Reshaping a nanobody against a bacterial xylose isomerase domain-containing protein

The target, a bacterial xylose isomerase domain-containing protein or possibly one domain of it: MLENLNEAVDHPKTPFAKAEDTLALVSSVNRPALKLNLDLYHAQIGEGNLIELCRRALPYIGEIQVADVPGRMEPGTGEINYKAIARALKDMGYRGTIGMEAWASGDDETALARFSDAFTV

The starting nanobody: DVQLVESGGGLVQPGGSLRLSCAASGFTFSNYNMGWFRQAPGKEREFIGAIGPNPLLQFYAISEKGRFTISRDNSKNTLYLQMNSLRPEDTAVYYCAKFPSPPGERKPKTSYWGQGTLVTVSS

Backbone model:
């Protein structure tokens, strides 16, 4: 279950842990049942360089979570170039879930449409 | 005519799990964003999450903290909501909703809704 893997990864967390630190833990354990929940919203705030992070993390990603920065709203409301990220994920062969955990900047329907558009490449 | 019929609600104890289903008809289900909302007594309807025509694209309200999972089976025209670690505050009527497909900004905000299915979380 992907949910159980995400909970297992979250157990050893520290506040403000960088995605690189979580990746180091998950990769050192290197078990099929232990996968990274890669959150690009937090990674942008803490470290940036998101496409390279995705590439390095690719073998260990269970799920990718997205929201824009600042404000934690849908793609297109902030500074992250999600169209470029979406293309890079497709090119590197990512076939997993992309989940948005965000506030809608307006109504939920518009936020969903903008999210879907950003990840249709 | 769009029809959405929710089922699977019921009485469950705190910490329990429940899986809701929504049978859809009257439109090409696989082309549309679909979502779940809920409404507790005396409160406004609350967004839970949505799932795109590509079922790998999922949107969840911040408040849910990974307890709920949306999925769909396009071959059965069915939307699902898996709810885990249920709490008394999850007691509500749960509604399935059809969103306009992208680009949906020209359509009214009011989506098509089902009749709802009641979930009661109580000891």
């Amino acid at each position: 279950m992907l949910e159980n893997l995400n909970e297992a990864v979250d157990h050893p967390k520290t506040p403000f842990a960088k995605a690189e630190d979580t990746l180091a833990l998950v990769s050192s354990v290197n078990r099929p049942a232990l996968k990274l929940n890669l959150d690009l919203y937090h990674a942008q705030i803490g470290e940036g360089n998101l496409i390279e992070l995705c590439r390095r993390a690719l073998p260990y990603i269970g799920e990718i979570q997205v929201a824009d920065v600042p404000g934690r709203m849908e793609p297109g409301t902030g500074e992250i170039n999600y169209k470029a990220i979406a293309r890079a994920l497709k090119d590197m062969g990512y076939r997993g879930t992309i989940g948005m955990e965000a506030w809608a900047s307006g109504d939920d329907e518009t936020a969903l449409a903008r999210f879907s558009d950003a990840f249709t490449v | 005519d769009v029809q959405l019929v929710e089922s699977g609600g019921g009485l469950v104890q705190p910490g329990g799990s429940l899986r809701l289903s929504c049978a859809a008809s009257g439109f090409t289900f696989s082309n549309y964003n679909m979502g779940w909302f809920r409404q507790a007594p005396g409160k406004e309807r609350e967004f839970i999450g949505a799932i795109g025509p590509n079922p790998l694209l999922q949107f969840y309200a911040i408040s849910e903290k990974g307890r709920f999972t949306i999925s769909r089976d396009n071959s059965k025209n069915t939307l699902y909501l898996q709810m885990n670690s249920l709490r008394p505050e999850d007691t509500a009527v749960y509604y399935c909703a059809k969103f306009p497909s992208p680009p949906g900004e020209r359509k009214p905000k009011t989506s098509y809704w089902g009749q709802g299915t009641l979930v009661t979380v109580s000891s």

The site combines a target strand, I98 to A102, with a helical surface that is acidic at D108 and E109 and hydrophobic at L112, F115 and F119. The nanobody's L56, Q58 and Y60 form backbone hydrogen bonds with the strand. Its L57 and F59, in CDR2, lie against the hydrophobic patch, while its F99 and P100, in CDR3, meet the acidic end. Numbering runs sequentially along each chain and follows no antibody scheme.

Every structure here is computed, and each effect on binding reflects a calculated interface score rather than a measurement. Each design is built from and compared with the best so far, the incumbent.

What happens with F99→L and K109→F, both in CDR3?

Prediction: The modelled interaction gets much weaker. Binder F99 rests on target E109 and L112, and binder K109 grazes the target's acidic D107 to E109. Losing the ring or the complementary charge could matter, but the variant cannot be placed reliably on the target. The starting design remains the incumbent.

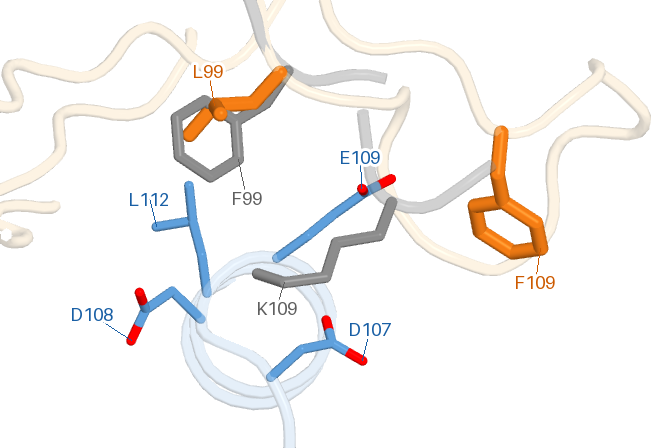
F99→L and K109→F, with old side chains gray, new ones orange, and target D107, D108, E109 and L112 blue. These views use one predicted model apiece and draw its polar contacts as dashes; the text counts only contacts that most of the models share.

How does the nanobody fare with G52→L in CDR2 and P108→V in CDR3?

Prediction: This design comes out ahead. Binder G52 has no steady contact, whereas L52 reaches target F115 and S116. Binder P108 brushes target E109, and V108 has no lasting partner. Added hydrophobic packing at 52 is the likelier explanation, though the replacements are not tested separately. Both pass into the new incumbent.

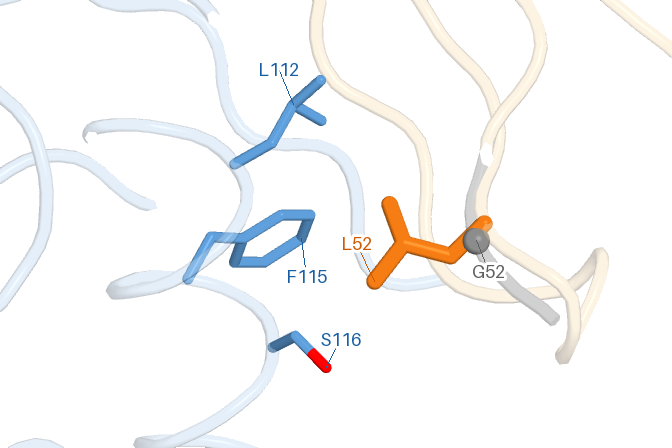
G52→L beside target L112, F115 and S116.

What follows from L57→M and F59→N in CDR2?

Prediction: The design is far inferior by the score. Binder L57 lies against target I98, F115 and F119, and binder F59 against target M100, A111 and L112. No dependable pose emerges, but a polar amide and a more flexible chain plausibly cover this greasy surface poorly.

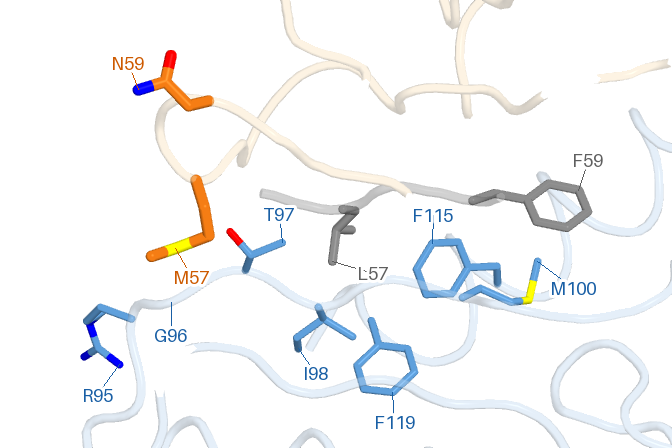
L57→M and F59→N near target I98, M100, F115 and F119.

Suppose we combine Q58→Y in CDR2 with F99→R in CDR3?

Prediction: The modelled interaction gets weaker. Binder Y58 keeps the backbone bonds to target I98 and M100 and adds packing on T97 and G99. Binder R99 forms salt bridges with target D108 and E109 but gives up the ring's contact with L112. Binder K65 also comes near target R72, another positive charge. That repulsion and the lost hydrophobic contact may outweigh the gains.

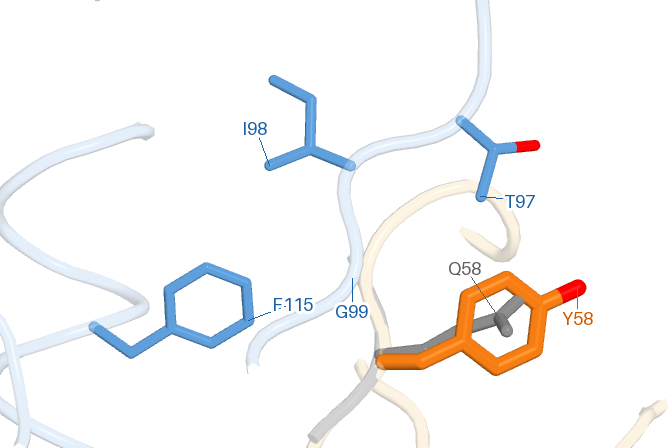
Q58→Y with target T97, I98, G99 and F115.

What about L52→K and L56→V in CDR2?

Prediction: The nanobody is expected to bind far more weakly, and its placement becomes uncertain. Lysine brings a charge where binder L52 meets target F115 and S116, and burying an unpaired charge is costly. Valine may also fall short of target G96 and T97, which binder L56 covers.

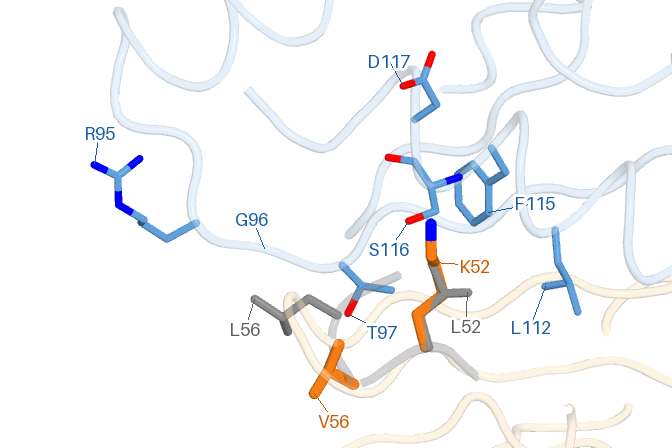
L52→K and L56→V near target G96, T97, F115 and S116.

Where do N33→D in CDR1 and L56→G in CDR2 leave us?

Prediction: Far behind the incumbent by the score, with no trustworthy pose. Binder N33 only skims target L112, while binder L56 packs against target G96 and T97 and bonds to the I98 backbone. Glycine removes the side chain and may loosen the strand pairing, though the new charge at 33 could also contribute.

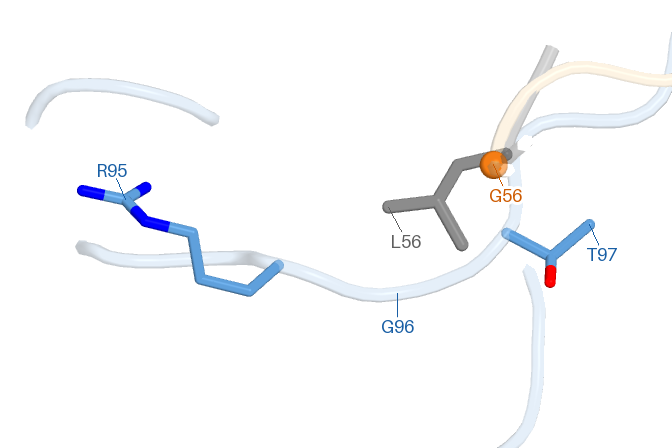
L56→G beside target R95, G96 and T97.

How do the methionines of A50→M and L57→M suit CDR2?

Prediction: They are predicted to impair binding severely. Binder A50 already touches target L112 with just a methyl group, so a longer chain may crowd it. Methionine may also fit target I98, F115 and F119 less well than binder L57 does. Without a reliable pose, both ideas remain inferences.

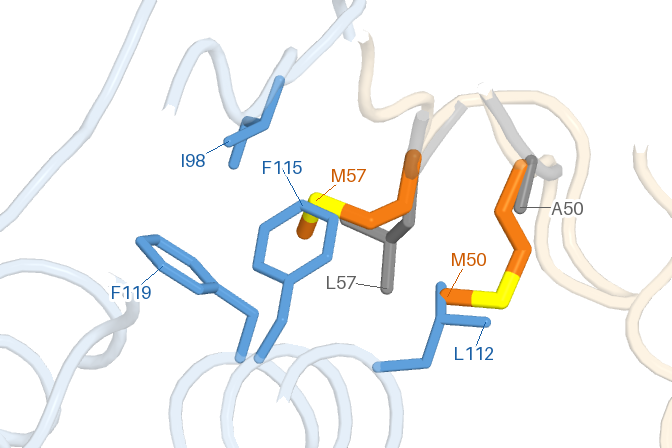
A50→M and L57→M with target I98, L112, F115 and F119.

And A50→L with Q58→F, also in CDR2?

Prediction: By the score, this design is greatly inferior. It has no settled pose. Binder Q58 holds target I98 and M100 through its backbone, which phenylalanine could also do. Crowding between binder position 50 and target L112 would fit both the leucine and methionine results, although neither replacement is made alone.

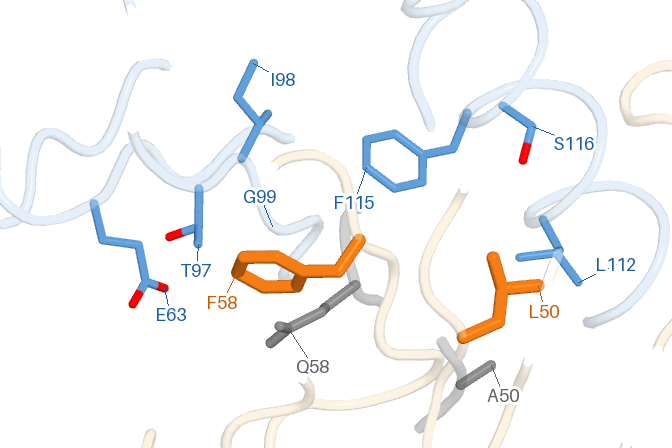
A50→L and Q58→F near target T97, I98, G99 and L112.

What do you expect from L56→A and L57→I in CDR2?

Prediction: Modelled binding is much weaker, and the new contacts cannot be assigned. Alanine offers target G96 and T97 less surface than leucine. Isoleucine branches nearer the backbone, which may spoil the fit against target I98, F115 and F119. Shape may count here as well as hydrophobicity.

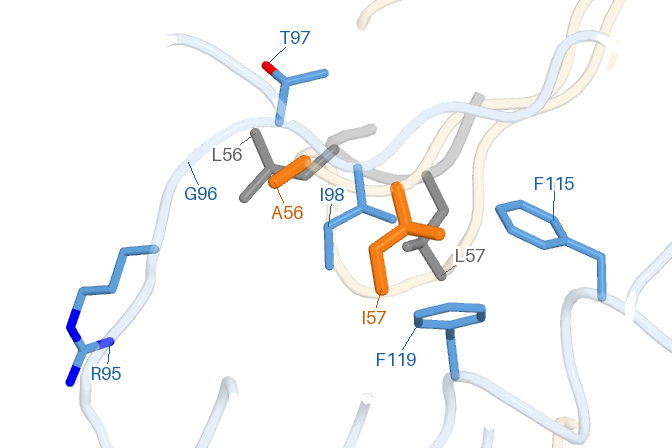
L56→A and L57→I with target G96, T97, I98, F115 and F119.

What comes of N31→D in CDR1 and F99→Y in CDR3?

Prediction: The nanobody is predicted to bind much more tightly. Binder Y99 keeps the ring's packing on target E109 and L112, and now both touches and hydrogen-bonds to D108. Binder F59 also gains contact with target D108. Binder position 31 has no steady contact before or after, so the tyrosine hydroxyl, a good donor to a carboxylate, is the probable cause, though D31 may contribute. The incumbent now carries both replacements.

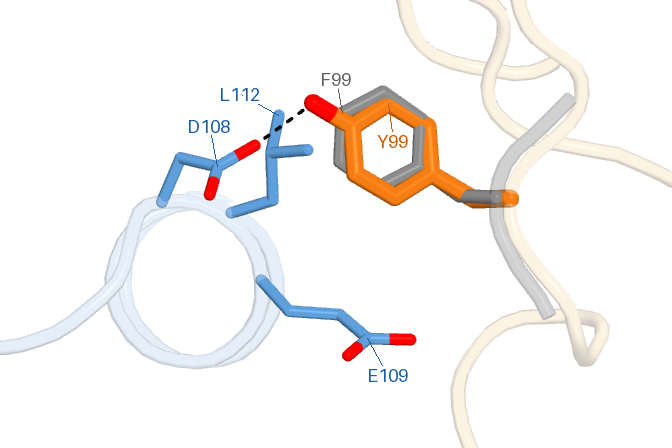
F99→Y beside target D108, E109 and L112.

How does CDR3 respond to Y99→R and P100→Y?

Prediction: The design is inferior by the score. Binder R99 again makes salt bridges with target D108 and E109 while losing L112. Binder Y100 rests on target E109 as proline does, and binder N33 and L52 gain packing on target L112. Salt bridges must repay the cost of stripping water from their charges, and here they may be worth less than the tyrosine's contacts.

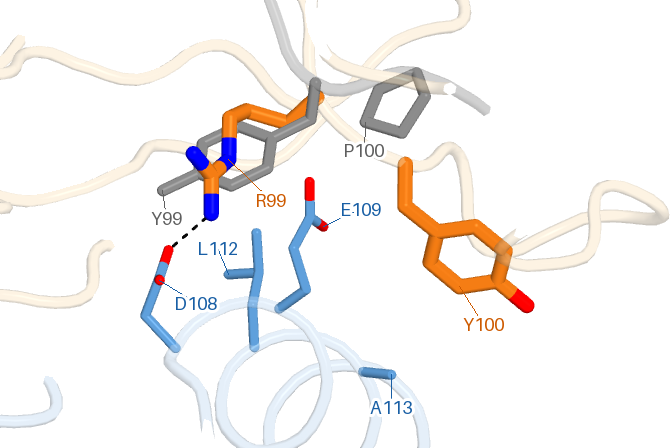
Y99→R and P100→Y with target D108, E109, L112 and A113.

What if N33→F in CDR1 accompanies F59→I in CDR2?

Prediction: The computed interaction weakens sharply, leaving no convincing pose. Binder F59 spans target M100, D108, A111 and L112, a breadth that isoleucine probably cannot match. A ring at binder position 33 may also need more room than exists beside target L112.

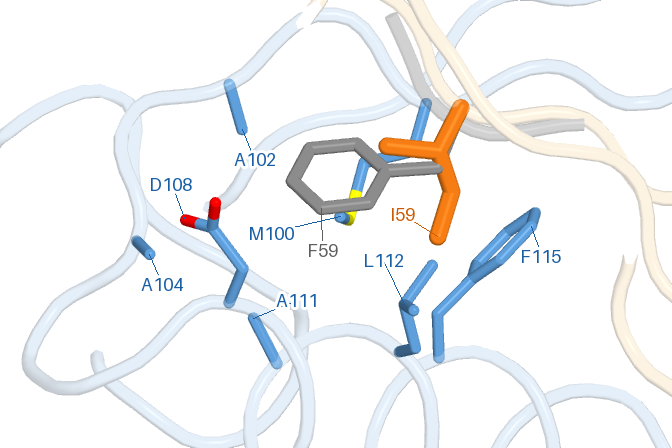
F59→I among target M100, D108, A111, L112 and F115.

What is the effect of N33→D in CDR1 with Y99→F in CDR3?

Prediction: This design comes out far behind. Binder F99 retains target E109 and L112 but loses the hydrogen bond and packing with D108, and binder F59 loses that aspartate too. Binder D33 and L52 now pack against target L112. The missing hydroxyl is a plausible cause, as is a carboxylate pressed against a hydrophobic side chain.

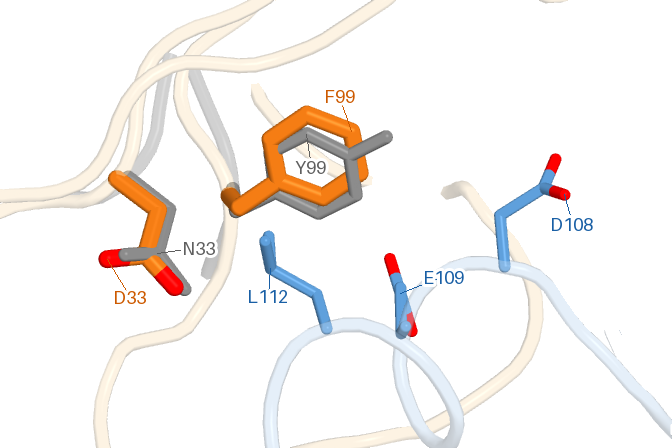
N33→D and Y99→F near target D108, E109 and L112.

Which way do L52→G and L57→D in CDR2 move the score?

Prediction: Toward much weaker predicted binding. Glycine removes the binder's side chain next to target F115 and S116, and aspartate puts a charge where leucine meets target I98, F115 and F119. The variant's position is unresolved, but either change could undermine the hydrophobic packing.

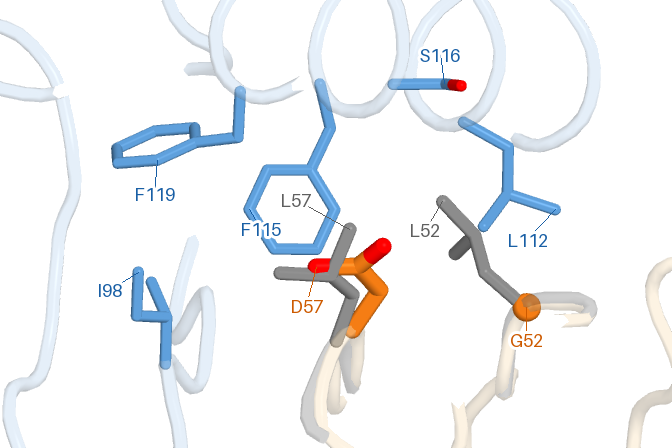
L52→G and L57→D with target I98, F115, S116 and F119.

Suppose Y99→F is paired with P100→R in CDR3?

Prediction: The pair is predicted to impair binding greatly. Binder R100 keeps proline's contact with target E109 and adds a backbone hydrogen bond to it, yet binder positions 99 and 59 both lose target D108. Both designs that restore phenylalanine keep D31 and share this loss, which supports a role for the hydroxyl, although each carries a second replacement.

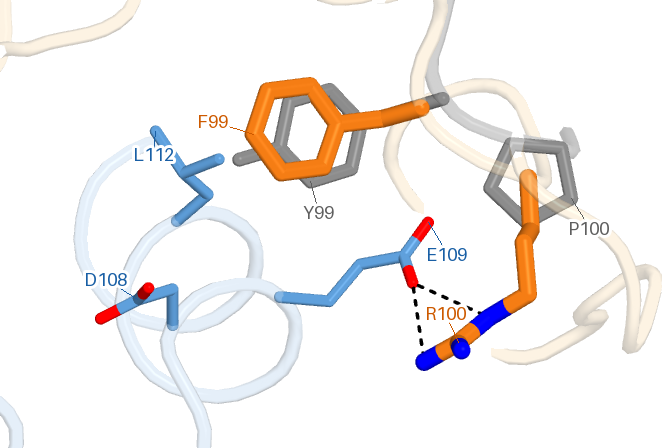
Y99→F and P100→R beside target D108, E109 and L112.

How about L57→G in CDR2 and Y99→H in CDR3?

Prediction: The result is far inferior by the score, and no clear binding arrangement appears. Glycine leaves no side chain to cover target I98, F115 and F119. Histidine can donate a hydrogen bond, but may be too short to bridge target D108 and L112 as tyrosine does.

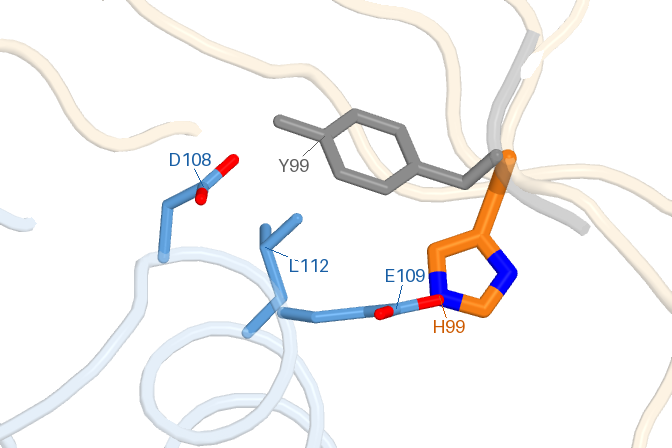
Y99→H with target D108, E109 and L112.

What do the isoleucines of L56→I in CDR2 and P100→I in CDR3 bring?

Prediction: A much weaker modelled interaction. Binder I56 keeps target G96 and the backbone bond to I98 but loses T97. Binder I100 only grazes target E109, where proline packs against it. These modest losses do not fully explain so large a drop, and giving up proline's rigidity may add to it.

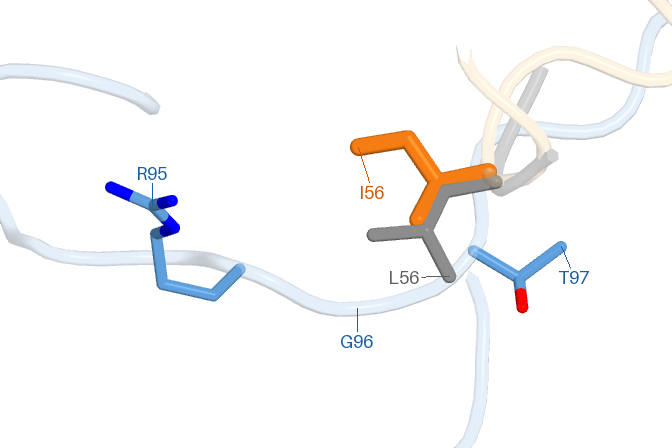
L56→I beside target R95, G96 and T97.

How does the site take N33→W in CDR1 and Y99→W in CDR3?

Prediction: The design falls far behind by the score and cannot be positioned with confidence. Tryptophan may be too bulky where binder N33 skims target L112. At binder position 99, it changes both the ring size and the location of the donor available to target D108.

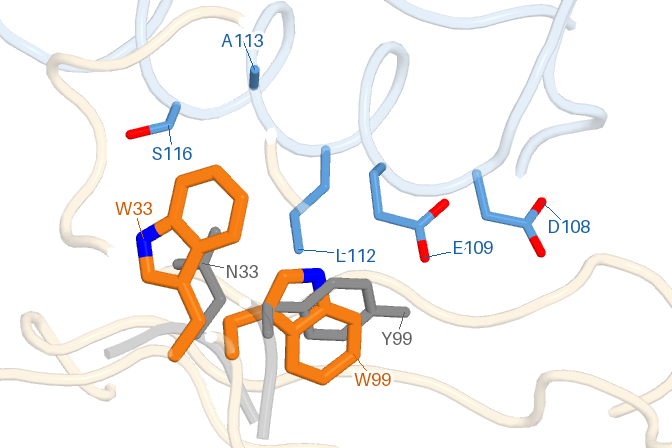
N33→W and Y99→W near target D108, E109, L112, A113 and S116.

The best design overall carries N31→D, G52→L, F99→Y and P108→V. It is predicted to bind much more tightly than the start, with moderate confidence in the modelled interface.

Its sequence: DVQLVESGGGLVQPGGSLRLSCAASGFTFSDYNMGWFRQAPGKEREFIGAILPNPLLQFYAISEKGRFTISRDNSKNTLYLQMNSLRPEDTAVYYCAKYPSPPGERKVKTSYWGQGTLVTVSS

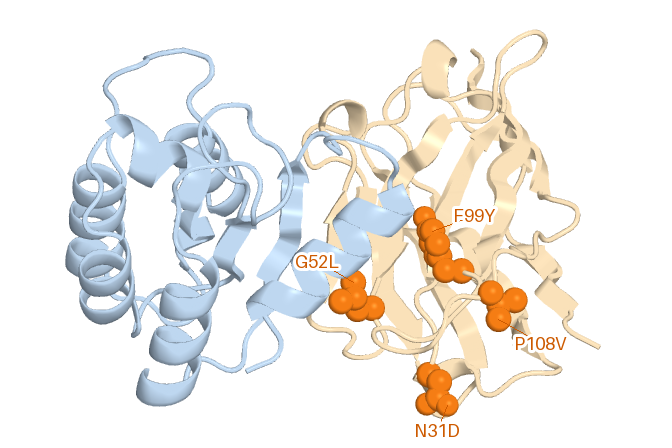
The whole final complex, with the target pale blue, the nanobody pale orange and side chains that differ from the start as orange spheres.

So what does this target want from a binder? The predictions favor backbone pairing between binder L56, Q58 and Y60 and the target strand, with well-fitted hydrophobic side chains alongside. These are leucine at 52 for target F115 and S116, leucine at 56 for target G96 and T97, leucine at 57 for target I98, F115 and F119, and phenylalanine at 59 between strand and helix. At the acidic end they favor tyrosine at 99, which can hydrogen-bond to target D108 while covering L112, followed by proline at 100. The binder's framework also takes part, though it is never varied: F47 meets target D108, and I62 meets target R72 and E101 to W103. Binder D31 and V108 have no steady contacts, and their value is unknown.

Because the replacements come in pairs, the cautions are inferences. The predictions disfavor bulk at binder positions 33 and 50, aspartate at 33, charged or polar groups facing the hydrophobic patch, and shrinking or reshaping the side chains at 56, 57 and 59. They also disfavor trading the ring at 99 for arginine, even with acidic target residues within its reach.